A binder for this site on CutA, a bacterial divalent-cation tolerance protein, faces a mixed chemical problem. Helices, strands and loops bring together acidic side chains, aromatic rings and polar groups, and any polar group that gives up its surrounding water needs a partner in return.

The target sequence: MAQPLTLCLTTEASEAQAEALAQALVERGLAACVALTPMRSLYRWRGTLERSQEVQLLIKTSPSRLAELEAAVRQLHSYDTPEWIHWPAEASAAYGAWVAEGCS

The starting binder, a nanobody numbered sequentially along its chain: QVQLVESGGGVVQAGGSLRLSCAASGSIEDITRLAWYRQAPGNVRRLVAAIKVRTNAKNYEDSVRGRFTISRDNAENTVSLQMNSLKPEDTAIYYCNVLRAKFPFRPGDASWGQGTQVTVSS

Here is the predicted structure of the unmutated complex.
């Protein structure tokens, strides 16, 4: 039986900042799991192609905690306007129950 | 490049106070956030306190709220951490961190100090 969860994406400037953010979110019960992935970003700024190294955070949370999670990320995130992309997803019954329990 | 010079660490008895200072120099335009992190032995770095430049918003780790105060001096590009009522669990290497971003949506460029040891004996 499918279980709803919410997935969120954000990016931090370094591994230390990403780990600190992820740990804070899990400790507060705002995420059951945060996956951290080193990445390179390419983007255009004033006609110039820019490159940076970042760490992506994939956050697994319950739909009921999304608003509180977003507020915490806005407070804790190192960027002024962080990447914040989220969408609903369905999980297996066992995994979704685990996520819901971690966010209670 | 941003150069960060930390000072103020040392050994102190429980209940005592220390003031950490970090001066930023070099390419200091576009600094958007100044912060202190700490790392205890066997652990990852954890955020202690931060100031976002645009909003002057301050954030503290729960365990230090009410005991530590982060402040900055705009003219000197210096961030300080006043640490009061120190406990043995505050023992760690404290790192200064600066984030630069020219545009609020652009990925930031993080610089780190070399760290300063704080040891709180009981």
């Amino acid at each position: 039986m499918a279980q709803p969860l919410t997935l969120c994406l954000t990016t931090e400037a370094s591994e230390a900042q990403a780990e600190a953010l992820a740990q804070a979110l899990v400790e507060r019960g705002l995420a059951a799991c945060v996956a951290l992935t080193p990445m390179r970003s390419l983007y255009r700024w004033r006609g110039t192609l820019e490159r940076s190294q970042e760490v992506q955070l994939l956050i697994k949370t319950s739909p009921s905690r999304l608003a509180e999670l977003e507020a915490a990320v806005r407070q804790l995130h190192s960027y002024d306007t962080p990447e914040w992309i989220h969408w609903p997803a369905e999980a297996s019954a066992a995994y979704g129950a685990w996520v819901a329990e971690g966010c209670s | 490049q941003v150069q960060l010079v930390e000072s103020g660490g040392g050994v102190v008895q429980a209940g005592g106070s220390l003031r950490l200072s970090c001066a930023a120099s070099g390419s200091i335009e576009d600094i958007t956030r100044l912060a202190w992190y700490r790392q205890a032995p066997g652990n990852v770095r954890r955020l202690v306190a931060a100031i976002k430049v645009r909003t002057n918003a301050k954030n503290y780790e729960d365990s230090v709220r009410g005991r530590f105060t982060i402040s900055r001096d705009n003219a000197e590009n210096t961030v300080s951490l006043q640490m009061n009522s120190l406990k043995p669990e505050d023992t760690a290497i404290y790192y200064c961190n600066v984030l630069r971003a020219k545009f609020p949506f652009r990925p930031g460029d993080a610089s780190w100090g070399q760290g300063t040891q704080v040891t709180v004996s009981s």

All structures and outcomes here are computed, not measured. Each mutant is built on and compared with the reference, the best design up to that point.

Problem: Say we engineer T55K into the binder. Gain, loss, or no real change in binding?

Solution: A predicted gain, making this the reference. Thr55 in CDR2 has no lasting contact, whereas lysine lies against the target's Asp80 and hydrogen-bonds to its backbone. Its reach and positive charge probably suit this acidic spot. The binder's Arg106 also gains a salt bridge to target Glu54, which the binder's Pro107 stops touching.

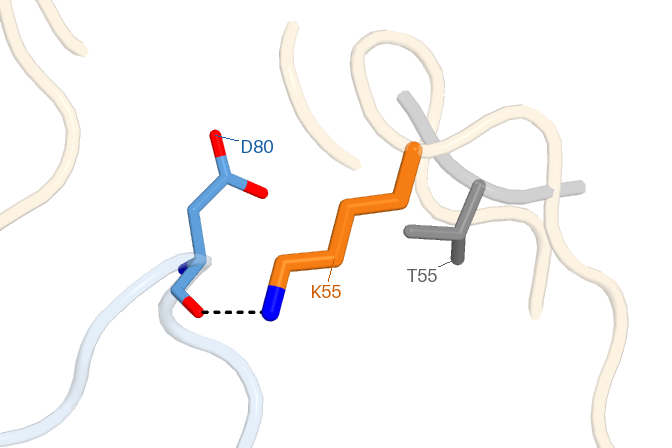
T55K beside target Asp80, with the old side chain gray, the new one orange and target residues blue. In every panel, a dashed line is a polar contact in that particular model; the text follows the consensus of the predictions, so the two can differ.

Problem: Is the N97R mutant predicted to strengthen or weaken binding?

Solution: To weaken it greatly, so the reference stands. Asn97 in CDR3 hydrogen-bonds to the target's Gln17. With arginine, the complex cannot be modelled reliably, perhaps because the long, charged chain cannot replace a compact amide here.

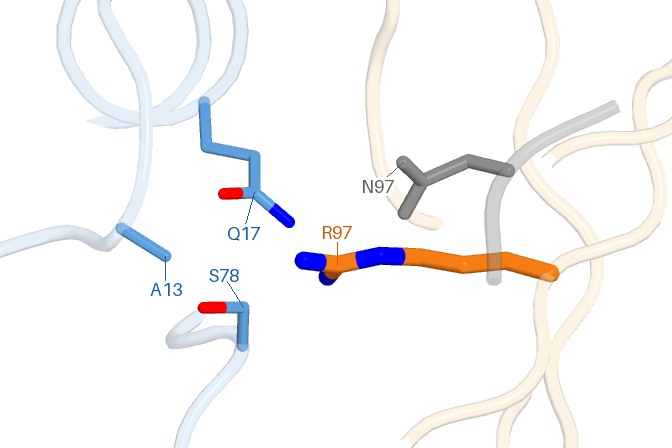
N97R with target Ala13, Gln17 and Ser78.

Problem: Would T32L be a step backward?

Solution: Yes, predicted binding worsens sharply, and the swap is dropped. Thr32 in CDR1 only grazes the target's Asp80. Leucine yields no trustworthy binding pose, so crowding is only a guess at the cause.

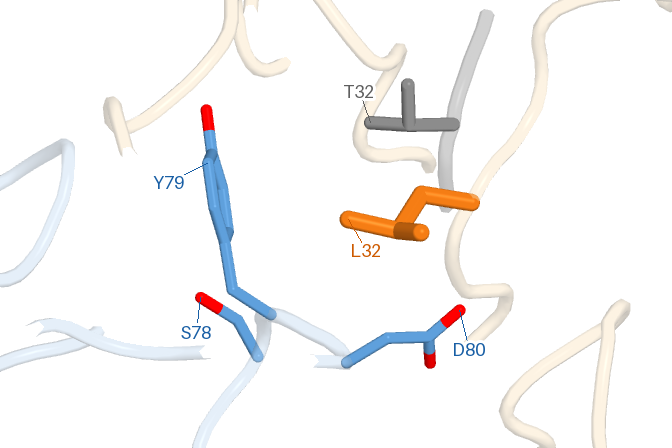
T32L with target Ser78, Tyr79 and Asp80.

Problem: If we introduce L99N, does binding go down?

Solution: No, it is predicted to go up, and this becomes the reference. Leu99 in CDR3 merely rests against the target's Ser78. Asparagine hydrogen-bonds to target Gln17 and to both the side chain and backbone of Ser78, although the binder's Lys55 loses its packing on target Asp80. A small amide, able to donate and accept hydrogen bonds, seems to suit these polar neighbours.

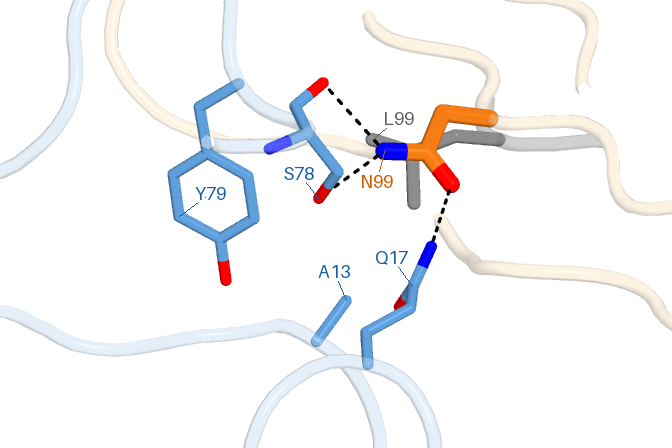
L99N with target Ala13, Gln17, Ser78 and Tyr79.

Problem: Suppose we make P104R. Gain, loss, or no real change?

Solution: No real change is predicted, and proline stays. This CDR3 position loses its contact with the target's Trp45 but keeps its backbone hydrogen bond to target Thr81, which may matter more than the side chain.

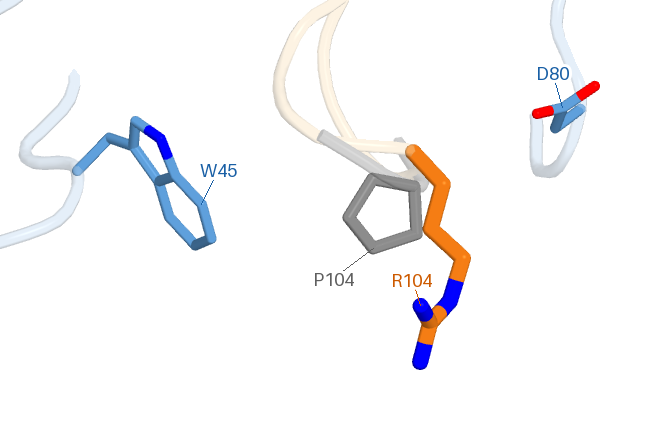
P104R with target Trp45 and Asp80.

Problem: Is F105R expected to strengthen or weaken binding?

Solution: Neither, so the reference is unchanged. Phe105 in CDR3 leans on the target's Thr81, while arginine finds no regular partner. That contact apparently contributes little.

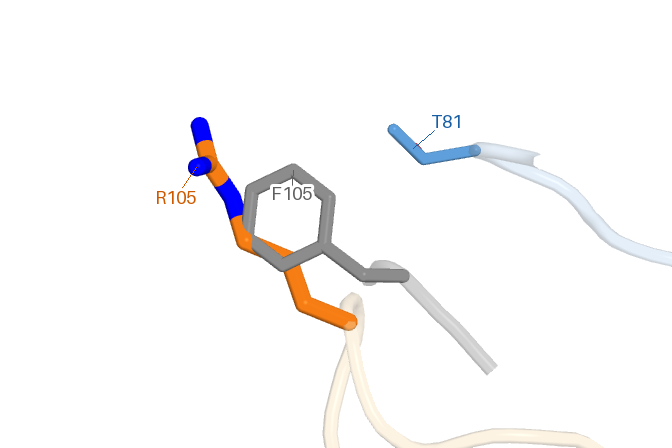
F105R with target Thr81.

Problem: Would N97S set this binder back?

Solution: Yes, modelled binding worsens, and asparagine stays. Serine only brushes the target's Gln17, losing the hydrogen bond. The binder's Asn99 also loses its bonds to target Ser78, though new backbone contacts form elsewhere. With serine apparently too short and arginine too long, asparagine looks well sized.

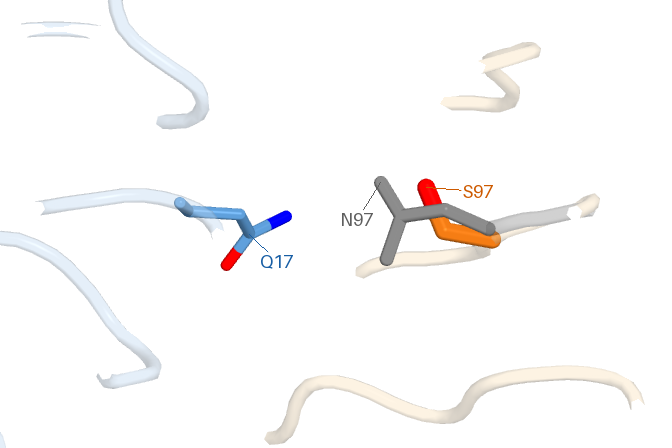
N97S with target Gln17.

Problem: If we introduce R54Y, does binding drop?

Solution: Yes, steeply in the prediction, so it is discarded. Arg54 in CDR2 forms a salt bridge with the target's Asp80, and neutral tyrosine makes no lasting contact. The binder's Val44 also loses its hold on target Glu19 and Gln23, and its Lys52 a bond to the backbone of target Tyr79. The charge pair may help seat the whole binder.

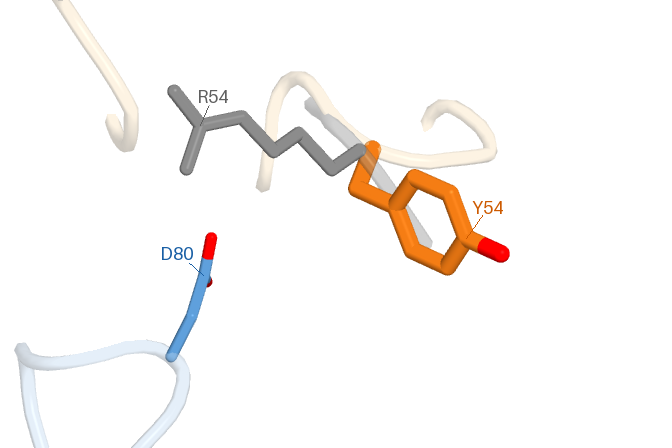
R54Y with target Asp80.

Problem: Say we engineer in R33L. Gain, loss, or no real change?

Solution: A predicted loss, so arginine remains. Both side chains at this CDR1 position touch the target's Ser78. Despite some new contacts elsewhere, the binder loses the Arg54 salt bridge to target Asp80 and the Asn99 bond to the Ser78 backbone, suggesting that Arg33 supports its neighbours.

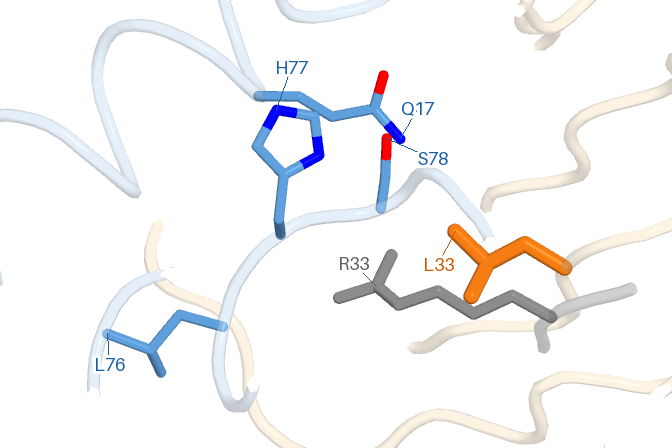
R33L with target Gln17, Leu76, His77 and Ser78.

Problem: Is T32Y predicted to strengthen or weaken binding?

Solution: To weaken it severely, and threonine is retained. Unlike threonine, tyrosine presses against the target's Ser78, Tyr79 and Asp80 and hydrogen-bonds to the Ser78 backbone. However, the binder's Asn99 loses its own bonds to Ser78. As with leucine, extra bulk here seems to disturb the fit.

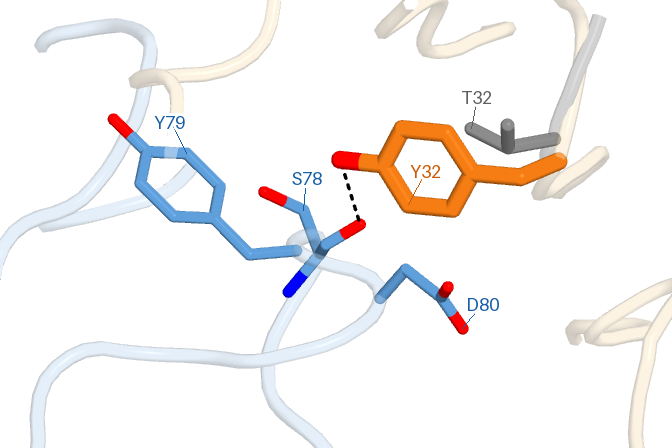
T32Y with target Ser78, Tyr79 and Asp80.

Problem: Would F103Y/A110G be a step backward?

Solution: Yes, a large one in the model, and neither CDR3 swap is kept. Phe103 contacts the target's Tyr43 and Trp45, while tyrosine contacts its Trp45 and Arg46. Glycine gives up Ala110's faint touch on target Ala13 and Gln17. These modest changes do not explain the size of the loss, and neither swap can be singled out.

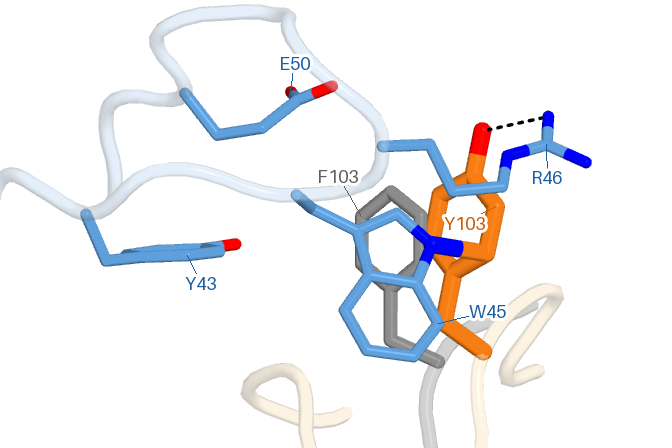
F103Y with target Tyr43, Trp45, Arg46 and Glu50.

Problem: If we introduce N99H, does binding go down?

Solution: Yes, it is predicted to plunge, so asparagine stays. Histidine sits against the target's Tyr79 and forfeits the hydrogen bonds to target Gln17 and Ser78. Polarity alone seems insufficient, since the ring probably cannot match the amide's geometry.

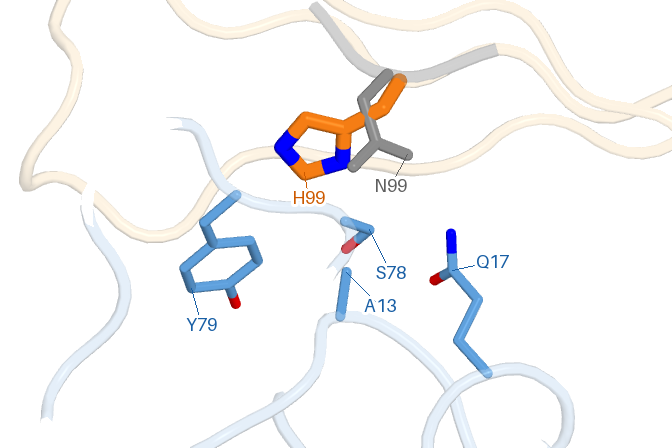
N99H with target Ala13, Gln17, Ser78 and Tyr79.

Problem: Suppose we make F103N/G108R. Gain, loss, or no real change?

Solution: A predicted gain, and both CDR3 swaps enter the reference. Asn103 keeps phenylalanine's contact with the target's Trp45 but not with its Tyr43. Position 108 has no persistent contact as glycine or arginine. Elsewhere, the binder's Phe105, Lys55 and Asn59 gain contacts with target Trp45, Asp80 and the Gln75 backbone, respectively. The loop may settle better, but the credit cannot be divided between the swaps.

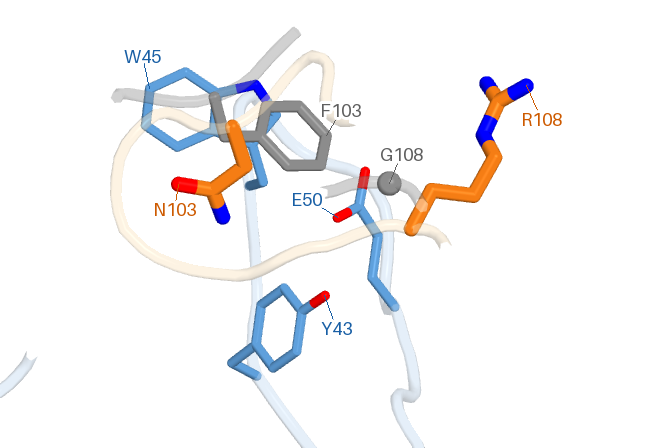
F103N/G108R with target Tyr43, Trp45 and Glu50.

Problem: Is D109S expected to strengthen or weaken binding?

Solution: Neither; predicted binding stays about the same, and the swap is left out. Neither side chain at this CDR3 position engages the target, which probably explains why removing the charge matters little.

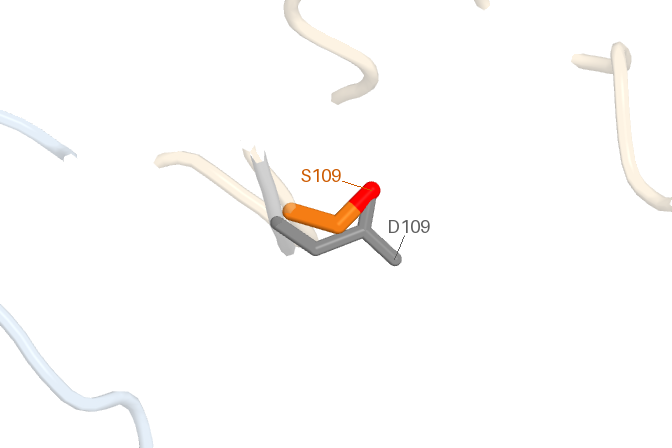
D109S, with no target residue close enough to draw.

Problem: Would N59S set the binder back?

Solution: No, the prediction is more like standing still, and the reference holds. Asn59 in CDR2 packs against the target's Gln75 and hydrogen-bonds to its side chain and backbone. Serine loses all of this, so these contacts appear dispensable.

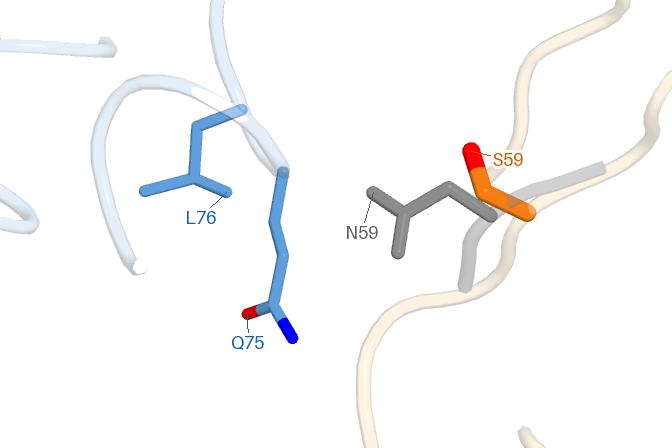
N59S with target Gln75 and Leu76.

Problem: If we introduce K52Y/N99D, does binding drop?

Solution: Yes, predicted binding falls heavily, and both swaps are dropped. Lys52 in CDR2 hydrogen-bonds to the backbone of the target's His77 and Tyr79, whereas tyrosine touches target Leu76 and bonds to its backbone. Asp99 keeps a bond to target Gln17 but loses Ser78, plausibly because a carboxylate cannot donate hydrogen bonds. The binder shifts position, gaining framework contacts with target Ala16 and Ala20 while its Lys55 loses the bond to target Asp80. Either swap, or both, could be responsible.

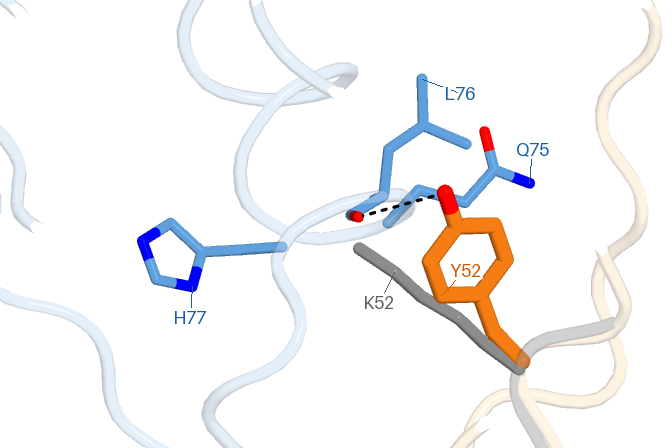
K52Y with target Gln75, Leu76 and His77, the old binder laid onto the new pose.

Problem: Say we engineer in N56G. Gain, loss, or no real change?

Solution: No real change is predicted, so asparagine stays. Neither residue at this CDR2 position holds on to the target. The binder's Lys55 loses its contacts with target Asp80, and its Asn59 a bond to target Gln75. The lysine's earlier benefit may therefore not rest on those contacts alone.

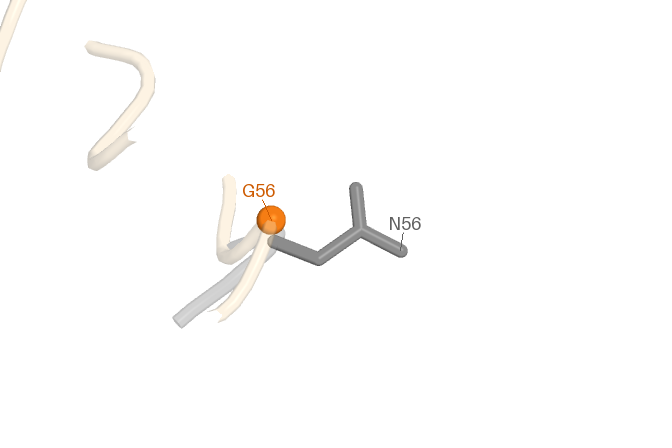
N56G, with no target residue near enough to draw.

The best design overall is T55K/L99N/F103N/G108R, with a confidently modelled interface and far better predicted binding than the start.

Its sequence: QVQLVESGGGVVQAGGSLRLSCAASGSIEDITRLAWYRQAPGNVRRLVAAIKVRKNAKNYEDSVRGRFTISRDNAENTVSLQMNSLKPEDTAIYYCNVNRAKNPFRPRDASWGQGTQVTVSS

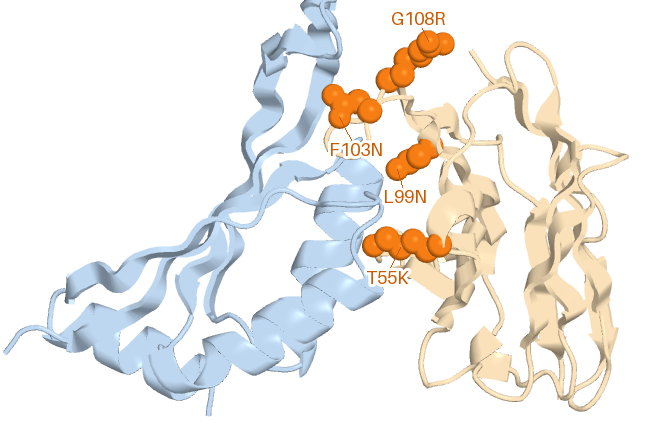
The final complex, with the target pale blue, the binder pale orange and the side chains that differ from the start as orange spheres.

The predictions favor positive side chains near the target's Asp80, namely Arg54 for the salt bridge and Lys55 beside it. They also favor compact amides at binder positions 97 and 99, which bond to target Gln17 and, from 99, to Ser78. Arg33 appears to support this arrangement, and Asn103 and Arg108 are favored as a pair.

Other contacts in the final model are not tested on their own. The binder's Lys52 bonds to the backbone of target His77 and Tyr79, its Arg106 pairs with target Glu54 and Glu83, and its framework Arg46 pairs with target Glu27. Framework Tyr37, Val44 and Trp112 cover the target helix from Ala16 to Gln23.

Binder positions 56, 59, 104, 105 and 109 tolerate the swaps tried, without predicted gain. The predictions argue against bulk at 32, leucine at 33, losing the charge at 54, a longer or shorter side chain at 97, histidine at 99, and the combinations F103Y/A110G and K52Y/N99D.